# Substitutions in a nanobody against an archaeal nucleotidyltransferase domain

A phenylalanine in a loop is the lone aromatic residue at the heart of this binding site, where nonpolar side chains lie alongside acidic and basic ones. It belongs to the target, a nucleotidyltransferase domain-containing protein from Archaea. The binder is a nanobody (VHH) of 122 residues.

Target sequence: MLSDRLIQQLKRDSDVIAVFLFGSQVKGTARPYSDYDYCIITKTDITRKKRKELLSLSSKYVDMTVLSDLPPTIKFRVFKEGKPLFIKDKHYLRWVMIRTVKEYLDCKSMLERVARRVLA

Starting nanobody: QVQLQESGGGLVQAGGSLRLSCAASGTTLRYSRGGWYRQAPGKERELVASIPRFGGTYYADSVKGRFTISRDNAKNTVYLQMNSLKPEDTAVYYCAVDARELFSSGAGIEYWGQGTQVTVSS

Structure prediction before any mutation:
Amino acid sequence: MLSDRLIQQLKRDSDVIAVFLFGSQVKGTARPYSDYDYCIITKTDITRKKRKELLSLSSKYVDMTVLSDLPPTIKFRVFKEGKPLFIKDKHYLRWVMIRTVKEYLDCKSMLERVARRVLA
Amino acid sequence: QVQLQESGGGLVQAGGSLRLSCAASGTTLRYSRGGWYRQAPGKERELVASIPRFGGTYYADSVKGRFTISRDNAKNTVYLQMNSLKPEDTAVYYCAVDARELFSSGAGIEYWGQGTQVTVSS
Repeated sequence: MLSDRLIQQLKRDSDVIAVFLFGSQVKGTARPYSDYDYCIITKTDITRKKRKELLSLSSKYVDMTVLSDLPPTIKFRVFKEGKPLFIKDKHYLRWVMIRTVKEYLDCKSMLERVARRVLA
Repeated sequence: QVQLQESGGGLVQAGGSLRLSCAASGTTLRYSRGGWYRQAPGKERELVASIPRFGGTYYADSVKGRFTISRDNAKNTVYLQMNSLKPEDTAVYYCAVDARELFSSGAGIEYWGQGTQVTVSS
């Protein structure tokens, strides 16, 4: 679990919009030595240095990731099944969530078209 | 049937390097959690390095800056590059994988390799 100090550090970071907890810890099915999976939602076009800094907050039981690194299906599930740890900008987050749903539906639609051609 | 095959262990002088490989069959390592553990005689197995499904890697303090874990999805293999080896690094090294679905419940390591011996002479 993220420490209070790290949570405050992320809240103070102007590139950070929100942080979500996802994976097994959200569902209450976590077991000893299970990871805490956190997804950081950032402003568009963060620097490579900033991305590396955010990822370096990972530890033995804590996995940090950035939303833009995730495939569309995983992004969608972070929002569908995850819990916000904090949200700094609700309006920006709403736009990110809408974009994520569109990406997911485009990905799903393309896969379904391929499947229909192969099975036809 | 999932199988993990470690390789790359052996005898090396202090200050030397080795690269351990863990090739998986029967499952994909894409989006898997991977790790390397080690166990010296008379000691408990300890986590050395882990690579998450996404995001940043983790290293034990004793190996930080010397060891690098990586995953090659095309080769379905997890690696441990070990540089600046010390006699204290002597142990059997085990590959560990958790390829369970990201949001599913599950404890600990799903699969273990057989282990590969690393011996660092002074």

Every structure and binding outcome here is predicted, not measured. Numbering runs sequentially along each chain, without an antibody scheme. Substitutions are always in the binder, whose binding loops are CDR1, CDR2 and CDR3. Each trial is compared with the baseline, the best design so far.

## Trial 1: R53P

Binder R53, in CDR2, has no consistent contact with the target. Is any binding penalty predicted from R53P?

Result: Yes, a penalty, and the baseline stays. The variant cannot be placed reliably on the target, so its contacts are unknown. No lost contact explains this, though proline may restrict the loop's backbone.

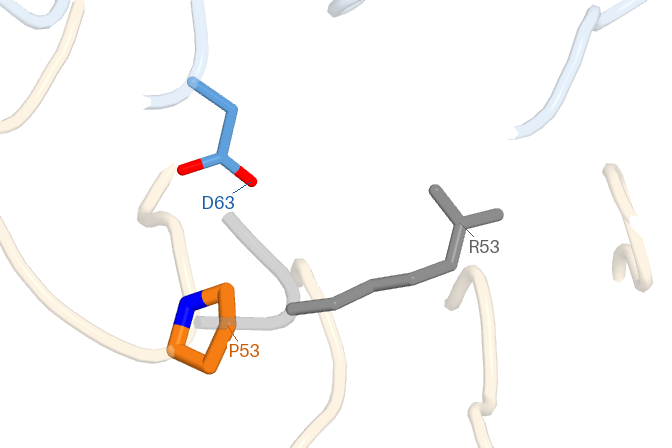
R53P near target D63, with the old side chain gray, the new one orange and target residues blue. Here and below, any dashes link polar atoms that lie close in one sampled model; the text follows the consensus of the predictions, so the two can differ.

## Trial 2: S105Y

In CDR3, binder S105 rests against target T29. What is the verdict on S105Y?

Result: Unfavourable, with weaker predicted binding and no dependable bound arrangement. A tyrosine ring may be too bulky beside this target loop, and the serine stays.

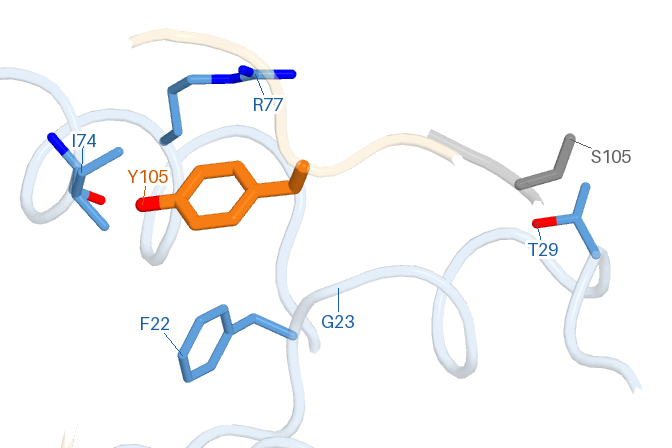
S105Y laid onto the baseline's pose, with target F22, G23, T29, I74 and R77.

## Trial 3: G55N/G56M/Y58E

In CDR2, binder G55 grazes target L55, M64 and T65, while G56 brushes target L55, S58 and M64. Binder Y58 lies against target S59 and K60. Does G55N/G56M/Y58E gain or lose predicted affinity?

Result: It loses affinity and is set aside, its position uncertain. Larger side chains may crowd the glycine turn, or the lost ring may matter, but these effects are not separated.

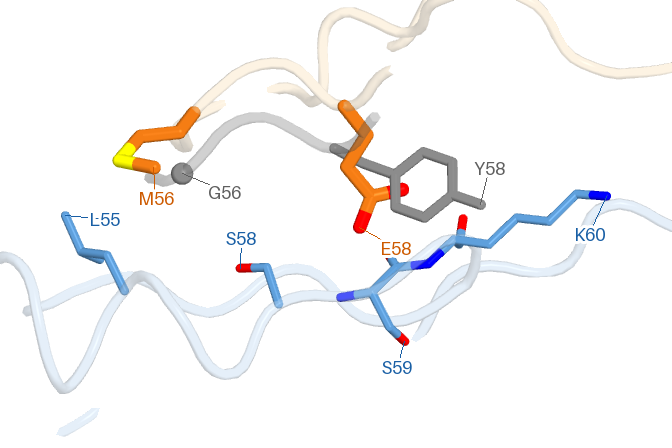
Y58E and G56M with target L55, S58, S59 and K60.

## Trial 4: Y58V

Binder Y58 now changes alone, exchanging the ring that meets target S59 and K60 for a short, branched side chain. Is Y58V expected to bind at least as well as the baseline?

Result: No, it falls short, and tyrosine stays. No trustworthy complex emerges. Valine probably lacks the reach and flat surface to cover this target loop.

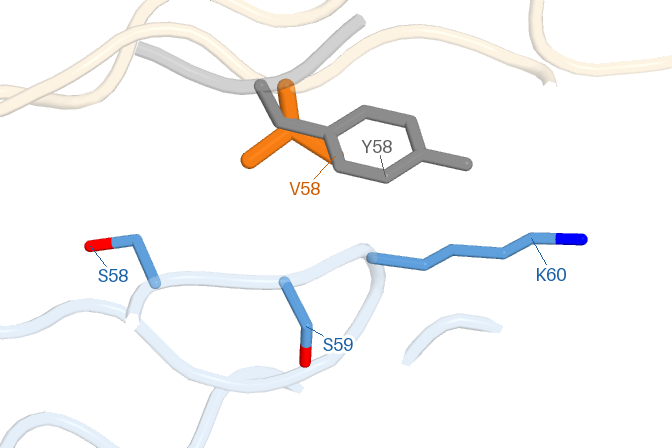
Y58V with target S58, S59 and K60.

## Trial 5: L102A/F103D/G108D

In CDR3, binder L102 meets target F22 and I74. Binder F103 contacts target F22, G23, R77, V78 and E81, and its backbone hydrogen-bonds to target K27. Binder G108 skims target P32. Where does L102A/F103D/G108D stand in predicted binding?

Result: Behind the baseline, which is kept. The new contacts are unresolved. Trimming leucine while bringing a charge toward target F22 plausibly spoils nonpolar packing, though no single substitution can be blamed.

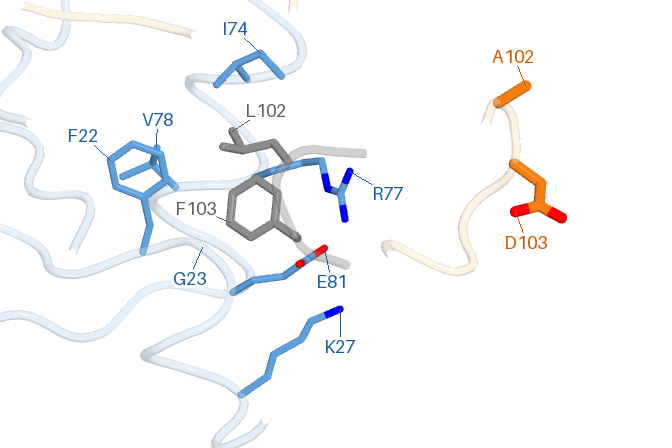
F103D and L102A laid onto the baseline's pose, with target F22, G23, K27, I74, R77, V78 and E81.

## Trial 6: Y31H/Y58W/F103G

Binder Y31, in CDR1, touches target P71. Binder Y58 covers target S59 and K60, and binder F103 sits by target F22 and R77. Does Y31H/Y58W/F103G leave predicted affinity intact?

Result: Yes, it is about the same, and the baseline stays. Binder H31 has no lasting contact, W58 keeps the tyrosine's partners, and G103 only skims the target.

The nanobody also shifts. Binder R33 gains a hydrogen bond to the target K60 backbone, R53 a salt bridge to target D63, and E101 a contact with target I74. Binder P52 leaves target D63, and F54 leaves target P71 and I74. The gains may offset the losses, so a ring at 103 is not essential in this combination.

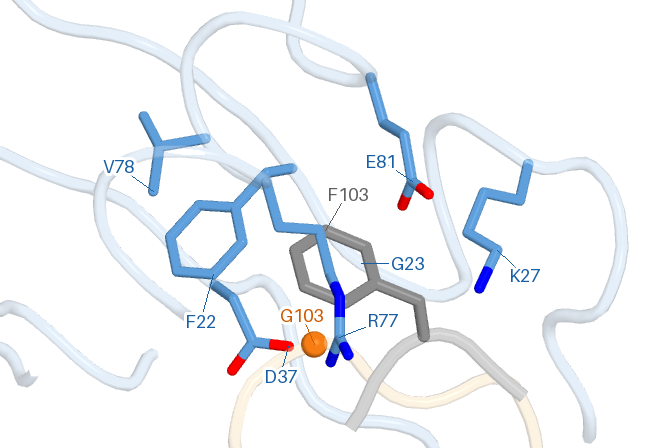
F103G with target F22, G23, K27, D37, R77, V78 and E81.

## Trial 7: G55S/G56L/S105N

Binder G55 and G56 lightly touch the surface around target L55 and M64, and binder S105 meets target T29. Is any binding penalty predicted from G55S/G56L/S105N?

Result: Yes, a penalty. The variant finds no convincing position and is dropped. As in trial 3, the CDR2 turn may need glycine's small size or flexibility, although the larger residue at 105 could also contribute.

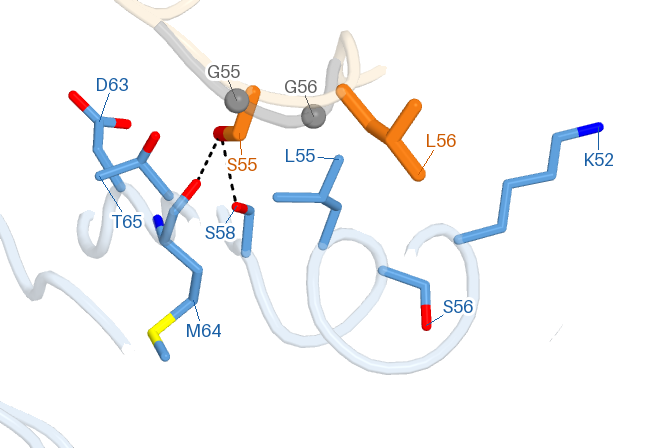
G56L and G55S with target K52, L55, S56, S58, D63, M64 and T65.

## Trial 8: R33I

In CDR1, binder R33 lies against target D35 and forms salt bridges with target D35 and D63. What is the verdict on R33I?

Result: Unfavourable, with weaker computed binding and no reliable placement, so the baseline holds. Isoleucine cannot pair with either carboxylate, which probably accounts for the loss.

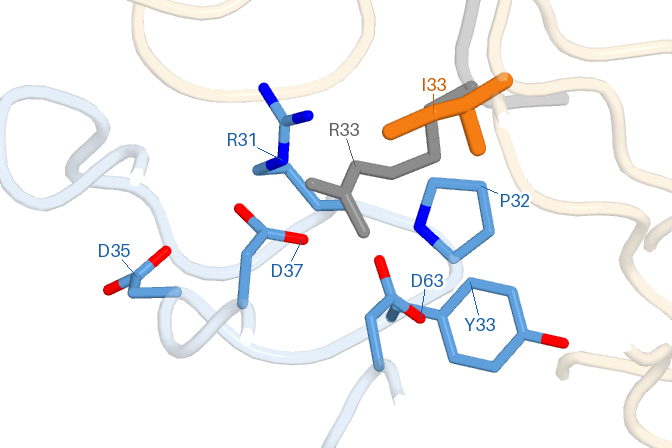
R33I with target R31, P32, Y33, D35, D37 and D63.

## Trial 9: F54L/Y58K/F103I

In CDR2, binder F54 sits against target L70, P71 and I74. Binder Y58 meets target S59 and K60, and F103 the patch around target F22. Does F54L/Y58K/F103I gain or lose predicted affinity?

Result: It loses affinity and is discarded, with its contacts undetermined. Smaller aliphatic side chains may fill these surfaces less well, and the new lysine may repel target K60.

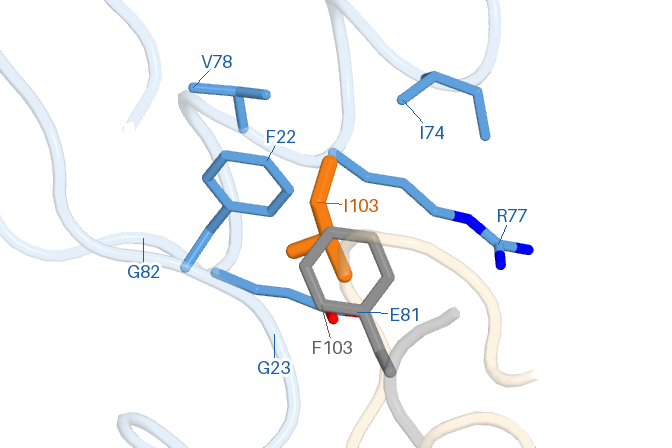
F103I with target F22, G23, I74, R77, V78, E81 and G82.

## Trial 10: R33K

Binder R33 pairs with target D35 and D63 through a broad guanidinium group, whereas lysine ends in a compact amine. Is R33K expected to bind at least as well as the baseline?

Result: Yes, it surpasses it and becomes the new baseline. Binder K33 keeps both salt bridges without pressing against target D35, and binder F103 gains packing against target K27. Taken with R33I, this suggests that positive charge matters here and that lysine fits the acidic pair more comfortably.

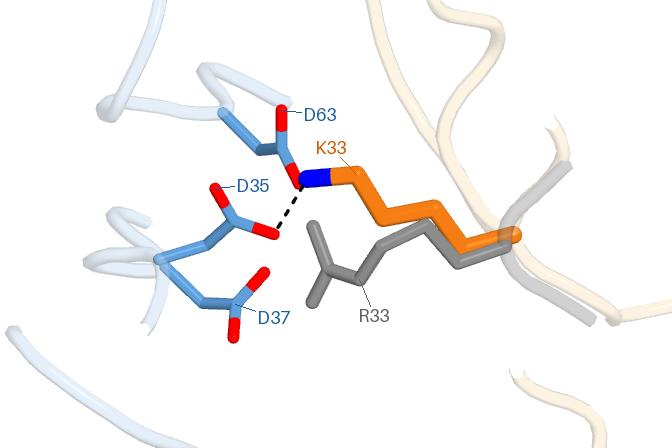
R33K with target D35, D37 and D63.

## Trial 11: D98K/G108P/I109T

Binder D98, G108 and I109, all in CDR3, make no persistent target contact in this baseline. Where does D98K/G108P/I109T stand in predicted binding?

Result: Behind the R33K baseline, which stays. The variant's placement is uncertain, and contacts do not explain the decline. A change in the shape of CDR3 is one possibility.

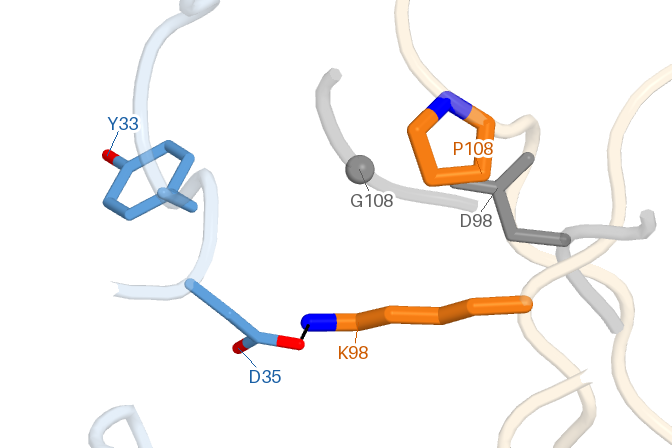
D98K and G108P with target Y33 and D35.

## Trial 12: P52E/G55D/G106R

In CDR2, binder P52 rests on target D63, and G55 grazes target L55, M64 and T65. In CDR3, binder G106 brushes target T29. Does P52E/G55D/G106R leave predicted affinity intact?

Result: No, it drops sharply, and the baseline is unchanged. No credible complex is modelled. Added acids near target D63 probably cause repulsion, and replacing the glycines may also strain the loops.

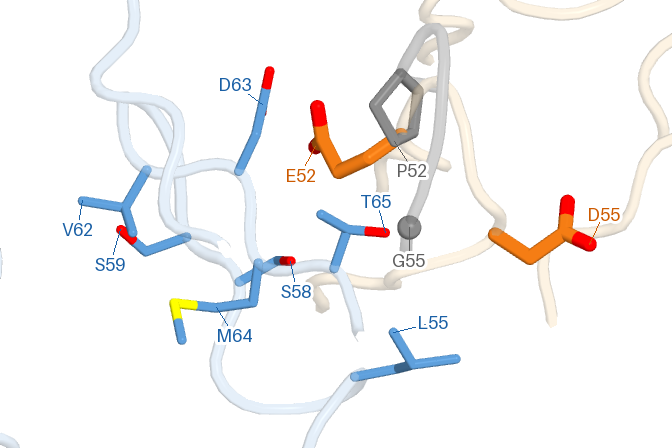
P52E and G55D with target L55, S58, S59, V62, D63, M64 and T65.

## Trial 13: P52G/D98K/G108P

Binder P52 contacts target D63, while binder D98 and G108 have no regular target partner. Is any binding penalty predicted from P52G/D98K/G108P?

Result: None; it is a bonus, and all three join R33K in the baseline. Binder K98 forms a salt bridge with target D35, G52 only grazes target D63, and P108 has no stable contact. Binder K33 now lies against target D63 and hydrogen-bonds to the target K60 backbone, and binder R53 gains a salt bridge to target D37. Packing is lost between binder Y58 and target K60, and between binder F103 and target K27.

Trial 11 also contains D98K/G108P, so the difference lies in adding P52G, retaining I109, or both. Glycine may let the binder's basic residues settle closer to the target's aspartates.

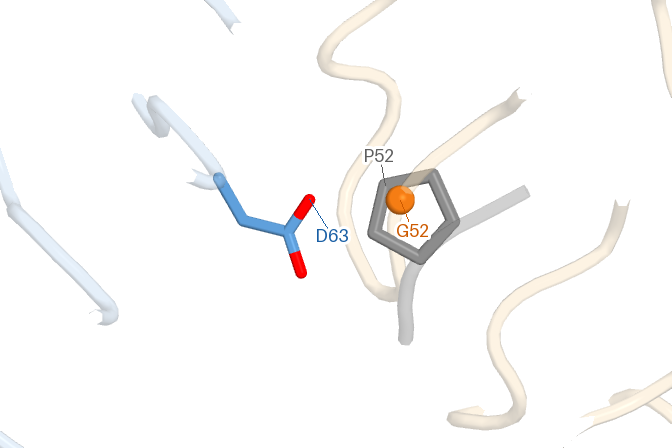
P52G with target D63.

## Trial 14: R53E/G55D/S105G

Binder R53 now forms salt bridges with target D37 and D63, and binder G55 skims target L55. Binder S105 touches target T29 and makes a backbone hydrogen bond to target R31. What is the verdict on R53E/G55D/S105G?

Result: Unfavourable, with far weaker predicted binding and no dependable placement. The baseline stays. Acids facing an acidic surface are again a likely cause, although G55D, shared with trial 12, could also distort the turn.

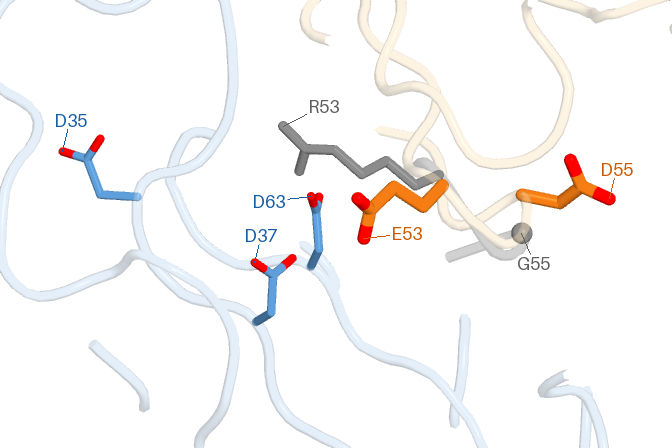
R53E and G55D with target D35, D37 and D63.

## Trial 15: S32K/G34S/F103Y

Binder S32 and G34, in CDR1, lack consistent target contacts, while binder F103 lies against target F22, G23 and R77. Does S32K/G34S/F103Y gain or lose predicted affinity?

Result: It gains a great deal, and all three are carried forward. Binder Y103 meets target G23, K27 and R77, while binder K32 and S34 have no regular partner. Binder F54 gains target F22 and loses target I74, and binder R53 loses both salt bridges.

Tyrosine's hydroxyl may suit the polar surroundings of target K27 and R77, and the CDR1 substitutions may act through loop shape or overall charge. None is tested alone, and the contacts do not fully explain so large a gain.

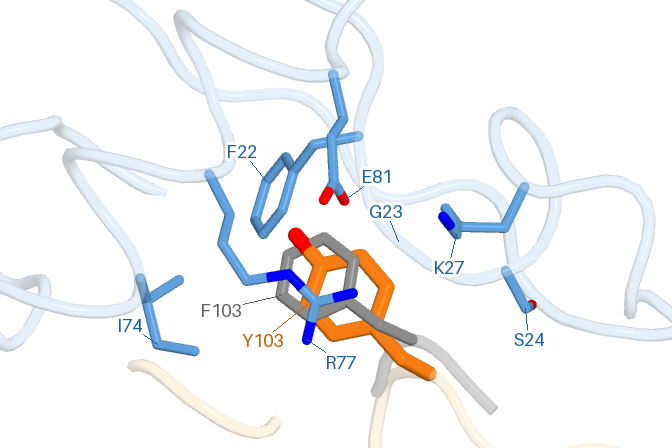
F103Y with target F22, G23, S24, K27, I74, R77 and E81.

## The final design

The best design carries S32K/R33K/G34S/P52G/D98K/F103Y/G108P. It is predicted to bind far better than the starting nanobody, with moderate confidence in the modelled interface.

Final sequence: QVQLQESGGGLVQAGGSLRLSCAASGTTLRYKKSGWYRQAPGKERELVASIGRFGGTYYADSVKGRFTISRDNAKNTVYLQMNSLKPEDTAVYYCAVKARELYSSGAPIEYWGQGTQVTVSS

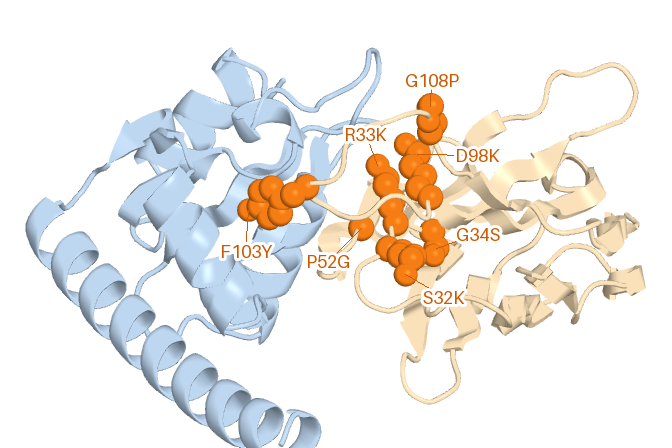
The whole final complex, with the target pale blue, the binder pale orange and side chains that differ from the start as orange spheres.

## What this target wants

The predictions favour positive charge facing target D35 and D63. Lysine at binder position 33 has the clearest support, outperforming arginine as a single substitution. Binder K98 adds a salt bridge, but accompanies a gain in only one of its two combinations. The salt bridges of binder R53 appear dispensable.

Around these charges, the favoured design uses aromatic and nonpolar side chains. Binder Y31 and F54 cover target P71, binder F54 and L102 meet target F22, and framework L47 rests on target K60. An aromatic ring appears preferred at binder position 58. Tyrosine at 103 belongs to the best combination, although glycine there is tolerated in another, shifted complex. Small residues seem to suit binder positions 52, 55, 56 and 105.

The predictions argue against isoleucine at binder position 33, proline at 53, valine at 58 and tyrosine at 105, each unfavourable alone. They also disfavour added acids in CDR2, which are tested only in combinations but feature in both of the largest predicted losses.